Client: The target is a DUF4440 domain-containing protein from Sphingobacteriaceae: MESEILKLEAQLIAAILSSDVKVLDQLLHDELIFVNHLGMVLSKKEDLAPHISGDLKITELAVLNQQLHLFGDTCAVVVSKNIRGIYLDQPFENGVKFTRIWKLFNEHWKVIAASSVSC

The starting binder is a nanobody, numbered sequentially along its chain: QVQLQESGGGLVMTGGSLRLSCAVSGRTSSIKVAAWFRQAPGKEREFVSGMFWDDDRTYSADSVKDRFTISRDKTKNTVYLQMNSLKPEDTAVYYCAALRGLLTGYVPNLRGAFYWGQGTQVTVSS

A model of the two together, with the target as the first chain:
Amino acid sequence: MESEILKLEAQLIAAILSSDVKVLDQLLHDELIFVNHLGMVLSKKEDLAPHISGDLKITELAVLNQQLHLFGDTCAVVVSKNIRGIYLDQPFENGVKFTRIWKLFNEHWKVIAASSVSC
Amino acid sequence: QVQLQESGGGLVMTGGSLRLSCAVSGRTSSIKVAAWFRQAPGKEREFVSGMFWDDDRTYSADSVKDRFTISRDKTKNTVYLQMNSLKPEDTAVYYCAALRGLLTGYVPNLRGAFYWGQGTQVTVSS
Repeated sequence: MESEILKLEAQLIAAILSSDVKVLDQLLHDELIFVNHLGMVLSKKEDLAPHISGDLKITELAVLNQQLHLFGDTCAVVVSKNIRGIYLDQPFENGVKFTRIWKLFNEHWKVIAASSVSC
Repeated sequence: QVQLQESGGGLVMTGGSLRLSCAVSGRTSSIKVAAWFRQAPGKEREFVSGMFWDDDRTYSADSVKDRFTISRDKTKNTVYLQMNSLKPEDTAVYYCAALRGLLTGYVPNLRGAFYWGQGTQVTVSS
């Protein structure tokens, strides 16, 4: 179970780095709620849109710390990352701590909720 | 290029109201988000309220969500912040901000991606 979530987290990172919207669409639940650091609630469509448009190009995701907490069919992941890329033609590098909630649906794990904070 | 110009700041008594305006000019067709931030002396610039440019969704920080309302006049390309029930802790320089691209959760601290106004002082006295 934990090893499966670690594999899914690695798949998520790879998809983010390559802007692989097809894989992201498979891993994210259609009713995803994502609260960003401003308190704004983003939908799955809005979370995917910067990848589709090319506004966001992430070039490095370095995992600094990761914790998993399994609750049967639900897993909470807290992960601290250093992220580099280009956003709206501006290079960036920042630390981000994500909380992600994975839930098992008919043998498929999907992210149902997430939040991000600066760190 | 997008230019932002705030107005409407000033001195107001506790419990009073102010309406800030932000005139948005230049290549405004690509703006996706408008927002207000504020910065009190010695503090980090903090999010106050924001809206999606092309729909009616708005978001406000918990500390202001029952008192402040962001809105926009599409015919004038003007963004407003209606501030009611003002408190001394609302004293700050208020900045209008615009983002030409789509929001993301991966870049929480990217001030260079926003267009910023010069700021307008709001002072709330007892």

Consultant: All structures and binding effects here are computed predictions, with no experimental measurements behind them.

Client: Binder Thr104 rests on target Tyr87, and binder Tyr106 on target Ile16, Leu56, Ile58 and Phe98. What would you anticipate from threonine 104 to isoleucine with tyrosine 106 to asparagine, both in CDR3?

Consultant: Essentially no predicted change, so the starting design remains the current lead. Ile104 meets target Leu56, and Asn106 meets target Ile83 and Phe98. The greasier isoleucine may offset the lost ring.

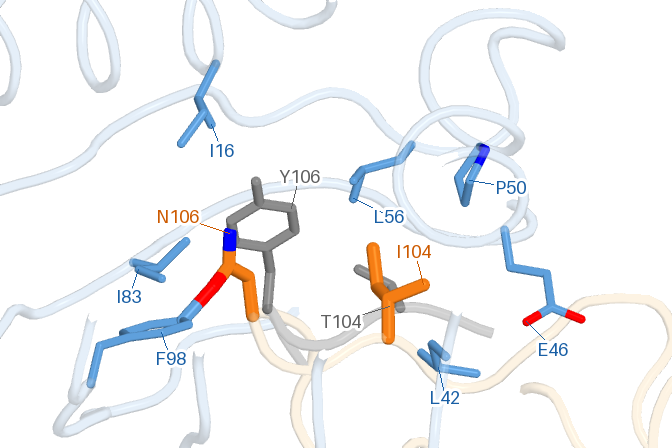
Threonine 104 to isoleucine and tyrosine 106 to asparagine, with old side chains gray, new ones orange, and target residues, including Leu56, Ile83 and Phe98, blue. Throughout, dashed lines are the polar contacts of just the one model drawn; a bond that most other predictions lack is treated as absent in the text.

Client: Gly101 in CDR3 grazes target Asp55, Tyr87 and Leu88. After glycine 101 to tryptophan, is binding more or less avid?

Consultant: Less avid, the prediction suggests. No reliable pose emerges, so it is only a guess that the bulky ring fits poorly.

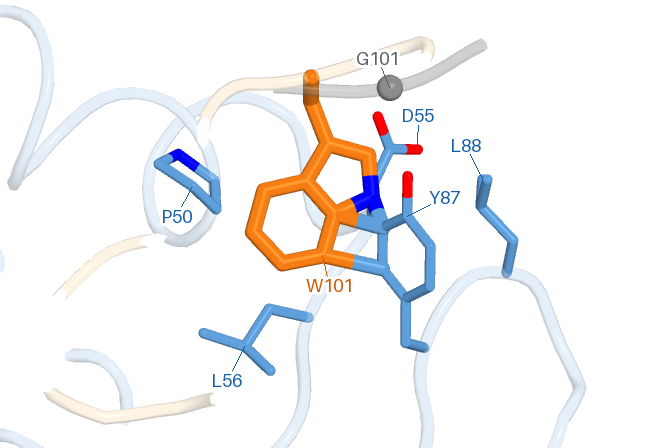
Glycine 101 to tryptophan, with target Asp55, Tyr87 and Leu88.

Client: Val33 in CDR1 brushes target Met40, and Arg57 in CDR2 forms a salt bridge with target Glu46. Would you keep or drop valine 33 to histidine with arginine 57 to lysine?

Consultant: Drop it; predicted binding suffers badly. The binder's placement is too uncertain to read contacts, and either edit could be responsible.

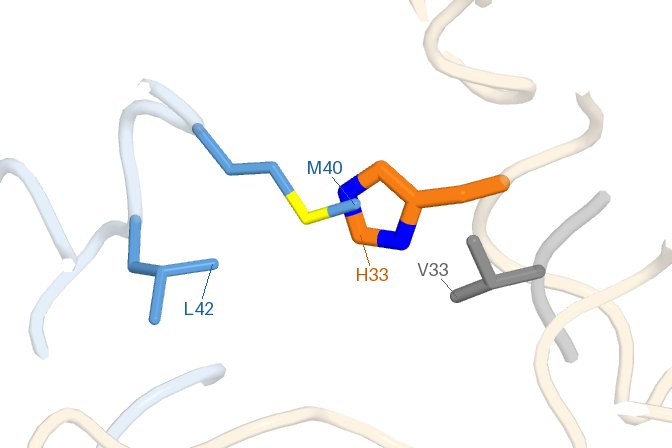
Valine 33 to histidine, with target Met40 and Leu42.

Client: Binder Leu102 hydrogen-bonds through its backbone to target Tyr87. Where does leucine 102 to isoleucine, again with arginine 57 to lysine at the salt bridge, land against the current lead?

Consultant: Far below it in the predictions, again without a trustworthy pose. The shared lysine is a suspect, being shorter than arginine, but it is never tried alone.

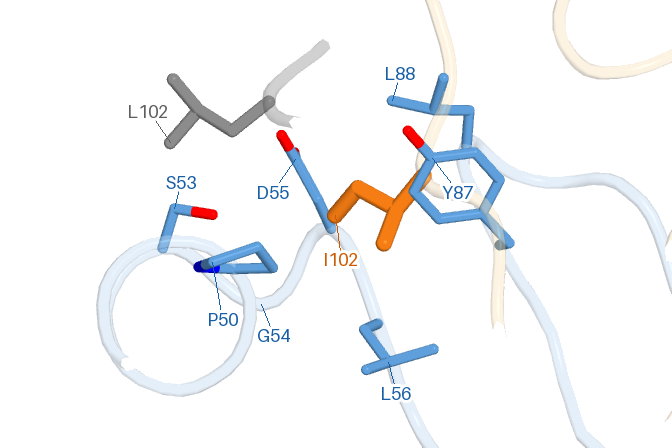
Leucine 102 to isoleucine, laid onto the earlier design's pose, with target Pro50, Asp55 and Tyr87.

Client: Tyr59 in CDR2 lies against target Met40 and Val41, hydrogen-bonding to the latter's backbone. What would you expect from tyrosine 59 to phenylalanine?

Consultant: A large predicted improvement, making this the current lead. Phe59 settles on target Leu38, Gly39 and Met40, while binder Arg57 takes over the bond to Val41. Removing the hydroxyl probably lets the ring sit better on this nonpolar patch.

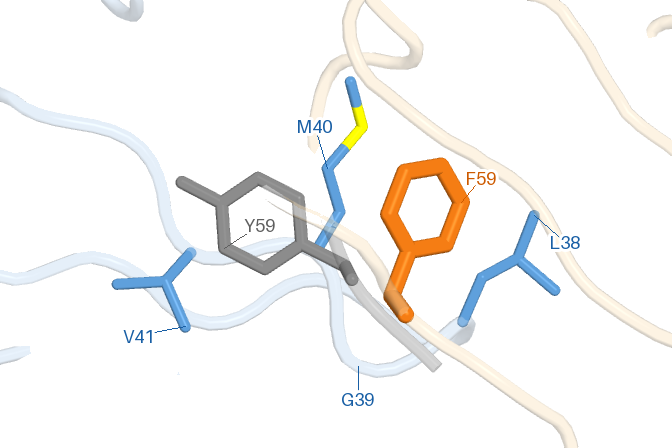
Tyrosine 59 to phenylalanine, with target Leu38, Gly39, Met40 and Val41.

Client: Binder Phe59 covers that patch, and binder Leu99 touches target Leu88. Does phenylalanine 59 to tyrosine with leucine 99 to glutamate bind more or less avidly?

Consultant: Much less avidly, as modelled. Tyr59 keeps the same neighbours, and Glu99 trades nonpolar packing for a hydrogen bond to target Tyr87. Restoring the hydroxyl probably costs something, given the previous variant; glutamate's share is unclear.

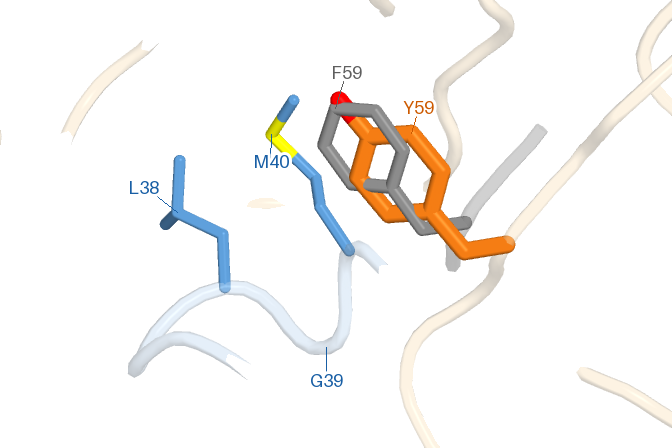
Phenylalanine 59 to tyrosine, with target Leu38, Gly39 and Met40.

Client: In CDR3, Leu103 contacts target Asn36, Leu38 and Met40, and Pro108 sits against target His37, Asn94, Val96 and Ser118. Keep or drop leucine 103 to valine with proline 108 to isoleucine?

Consultant: Keep it; predicted binding improves, and both edits join the current lead. Val103 touches target Met40 and Leu42. Ile108 retains proline's contacts and adds a backbone hydrogen bond to target Asn94, plausibly using the amide hydrogen that proline lacks. Neither edit can be credited alone.

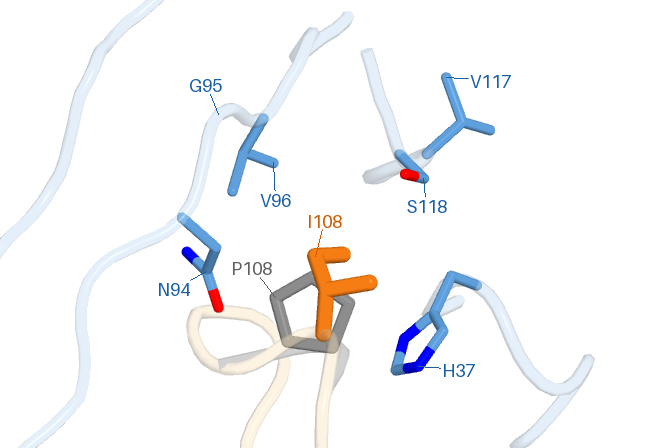
Proline 108 to isoleucine, with target His37, Asn94, Val96 and Ser118.

Client: With binder Val103 against target Met40 and Leu42, where does valine 103 to aspartate land?

Consultant: Below the current lead, by prediction. Asp103 hydrogen-bonds to target Asn36 and still touches Met40, but loses Leu42. The bond probably cannot repay the cost of putting a charge among nonpolar neighbours.

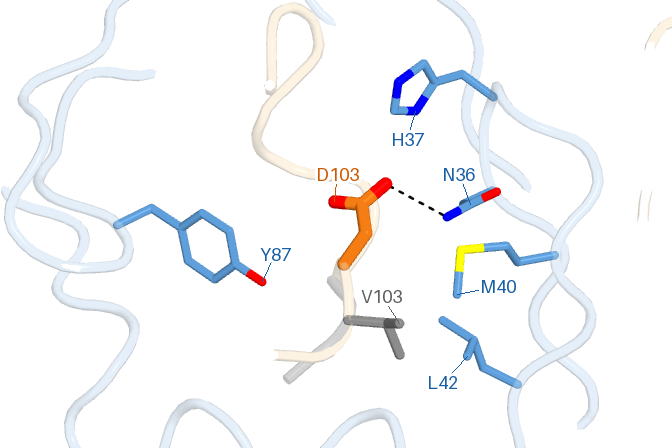
Valine 103 to aspartate, with target Asn36, Met40 and Leu42.

Client: Binder Leu102 now lies along target Ala49, Pro50 and Asp55, and binder Tyr106 among target Ile16, Leu56, Ile58 and Phe98. What do you anticipate from leucine 102 to methionine with tyrosine 106 to arginine?

Consultant: Essentially no computed change, so neither is carried forward. Met102 reproduces leucine's contacts. Arg106 keeps much of the packing and forms a salt bridge with target Asp47, but approaches binder Arg100, so repulsion may cancel the gain.

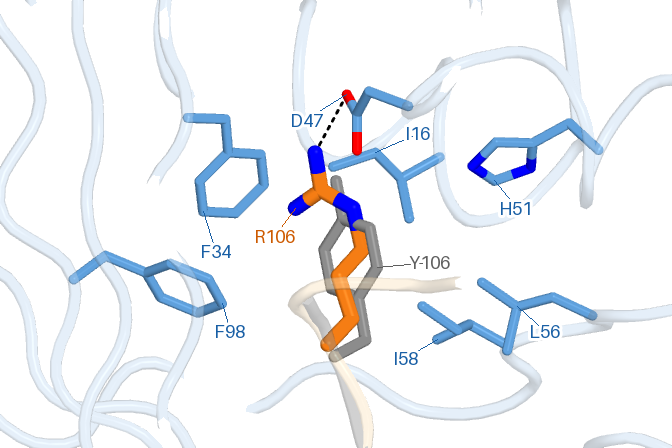
Tyrosine 106 to arginine, with target Ile16, Asp47, Ile58 and Phe98.

Client: Binder Phe59 spans target Leu38, Gly39 and Met40. After phenylalanine 59 to leucine, is binding more or less avid?

Consultant: Far less avid, the model suggests. Leu59 reaches Gly39 and Met40 but no longer Leu38. Being hydrophobic seems insufficient here; the patch apparently suits a broad, flat ring.

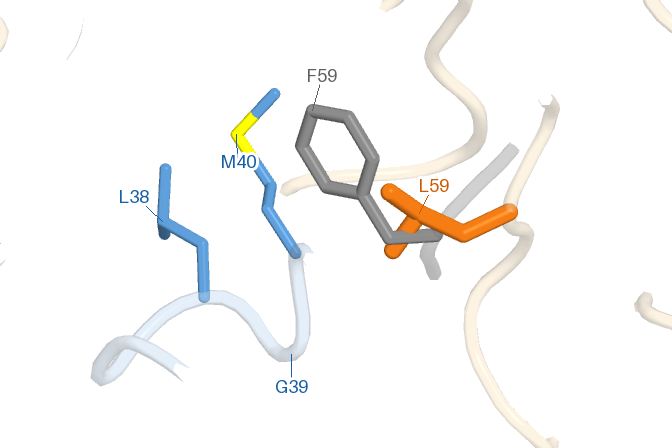
Phenylalanine 59 to leucine, with target Leu38, Gly39 and Met40.

Client: The backbone of binder Gly105 hydrogen-bonds to target Ser116. Would you keep glycine 105 to lysine?

Consultant: Drop it; binding is expected to suffer. Lys105 reaches target Phe34 and Phe98 and pairs with Asp47, but the Ser116 bond disappears. That loss, or partly burying a long charged chain, may outweigh the salt bridge.

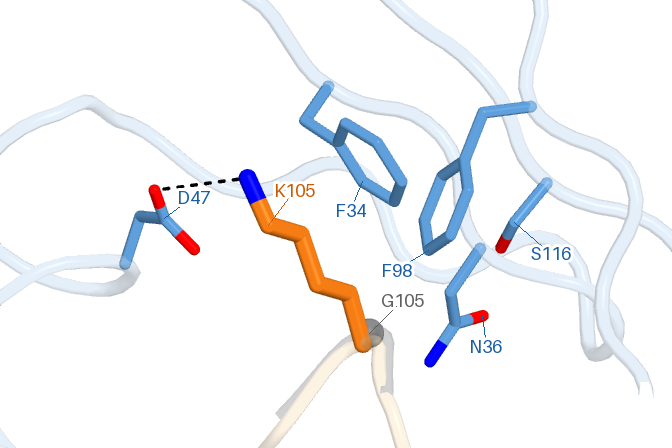
Glycine 105 to lysine, with target Phe34, Asp47, Phe98 and Ser116.

Client: Binder Arg57 holds both target Glu46 and the backbone of target Val41. Where does arginine 57 to histidine land?

Consultant: Below the current lead, as computed. His57 touches and hydrogen-bonds to Glu46, but the salt bridge and the Val41 bond are gone. Shorter and mostly neutral, histidine probably cannot do both jobs.

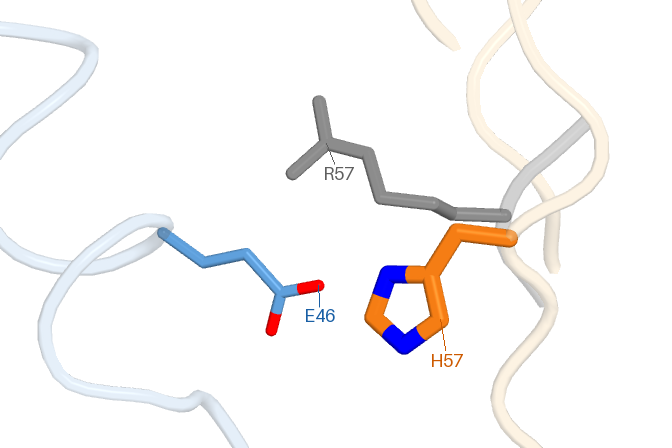
Arginine 57 to histidine beside target Glu46, with the old binder laid onto the new pose.

Client: Binder Gly101 now just skims target Asp55 and Leu88. What would you expect from glycine 101 to proline?

Consultant: A steep predicted decline. Pro101 makes no lasting target contact, and neighbouring binder Arg100 loses its packing and hydrogen bond with target Leu88. Proline's restricted backbone may distort the loop.

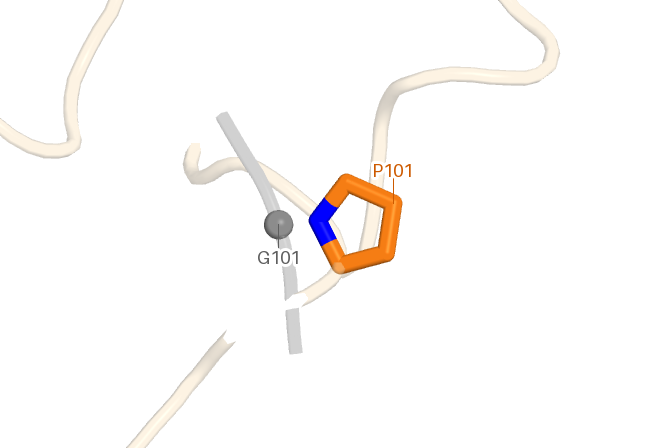
Glycine 101 to proline, with the old binder laid onto the new pose and no target residue near enough to draw.

Client: Take that same lightly touching glycine, and binder Ile108 on target His37, Asn94, Val96 and Ser118. Does glycine 101 to phenylalanine with isoleucine 108 to valine bind more or less avidly?

Consultant: Much less avidly, by prediction. Phe101 lies on target Tyr87 and Leu88, while Val108 loses target Val96 and the backbone bond to His37. An awkward ring, a shortened side chain, or both could be responsible.

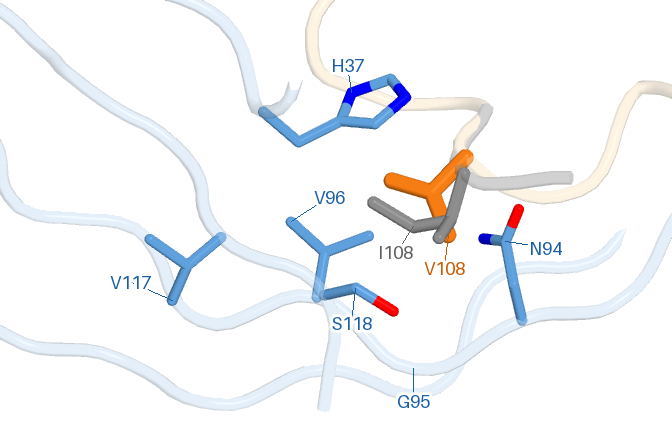
Isoleucine 108 to valine, with target His37, Asn94, Val96 and Ser118.

Client: Starting again from binder Gly101, at the edge of target Asp55 and Leu88, would you keep or drop glycine 101 to glutamine?

Consultant: Keep it; modelled binding improves, and it becomes the current lead. Gln101 rests against target Pro50, Tyr87 and Leu88 and hydrogen-bonds to target Ser53 and Asp55. A flexible chain with a polar tip seems to suit this mixed surface better than rigid rings do.

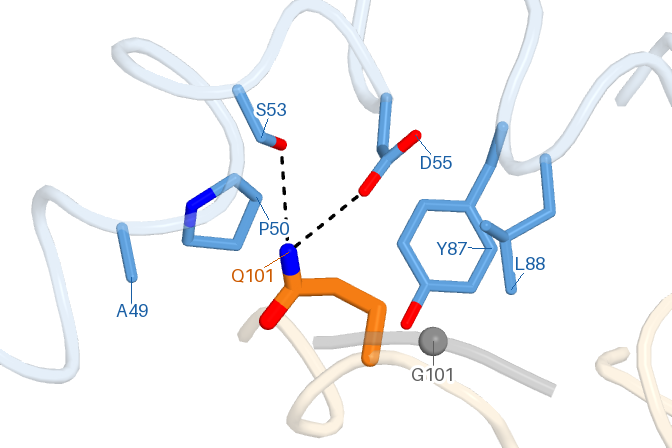
Glycine 101 to glutamine, with target Pro50, Ser53, Asp55, Tyr87 and Leu88.

Client: Binder Val33 makes only glancing contact with target Met40. Where does valine 33 to alanine land?

Consultant: Far below the current lead in predicted binding. Ala33 has no steady target contact, and binder Leu99 and Val103 lose target Leu88 and Leu38, respectively. Valine's own contact hardly explains such a fall; it may support CDR3 from within the binder.

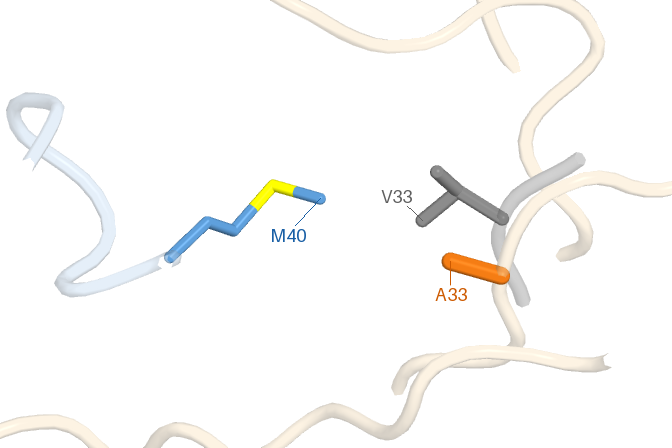
Valine 33 to alanine, with target Met40.

Client: Phe52 in CDR2 leans on target Met40 and Leu42. What would you anticipate from phenylalanine 52 to arginine?

Consultant: A predicted decline. Arg52 forms a salt bridge with target Glu46 and bonds to the backbone of target Val41, but binder Arg57 loses those very interactions. The edit apparently sacrifices nonpolar packing just to swap which arginine does the job.

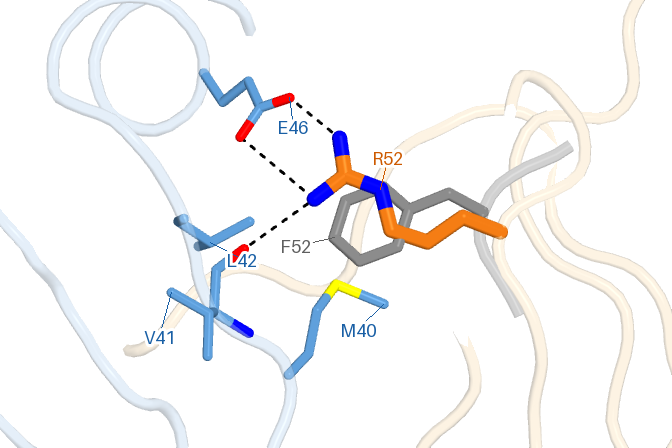
Phenylalanine 52 to arginine, with target Met40, Val41, Leu42 and Glu46.

Client: Which design comes out best overall?

Consultant: The one carrying tyrosine 59 to phenylalanine, glycine 101 to glutamine, leucine 103 to valine and proline 108 to isoleucine. It is predicted to bind far better than the start, with a confidently modelled interface. Its sequence is: QVQLQESGGGLVMTGGSLRLSCAVSGRTSSIKVAAWFRQAPGKEREFVSGMFWDDDRTFSADSVKDRFTISRDKTKNTVYLQMNSLKPEDTAVYYCAALRQLVTGYVINLRGAFYWGQGTQVTVSS

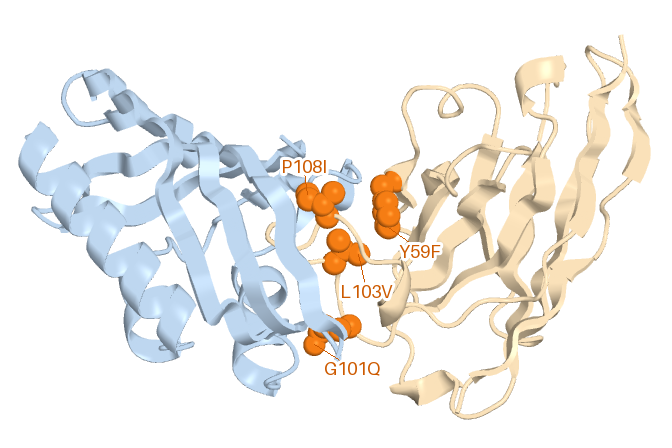
The whole final complex, with the target pale blue, the binder pale orange and side chains that differ from the start as orange spheres.

Client: So what does this target want from a binder?

Consultant: In CDR2, the predictions favor phenylalanines at 52 and 59 over the target's nonpolar stretch from Leu38 to Leu42, with arginine at 57 linking target Glu46 and the Val41 backbone. In CDR1, they favor valine at 33, despite its faint contact.

In CDR3, they favor flexible, polar glutamine at 101 beside target Ser53 and Asp55, and glycine at 105. Nonpolar valine at 103 and isoleucine at 108 are favored as a pair, facing target Met40 and Val96, respectively. Binder Tyr106 covers the hydrophobic patch around target Phe98, although variants replacing it alongside another edit come out level.

The binder edits they disfavor are tyrosine or leucine at 59, charge at 52 or 103, histidine at 57, tryptophan or proline at 101, lysine at 105 and alanine at 33. Be wary of any new salt bridge or hydrogen bond that costs existing packing or a backbone bond.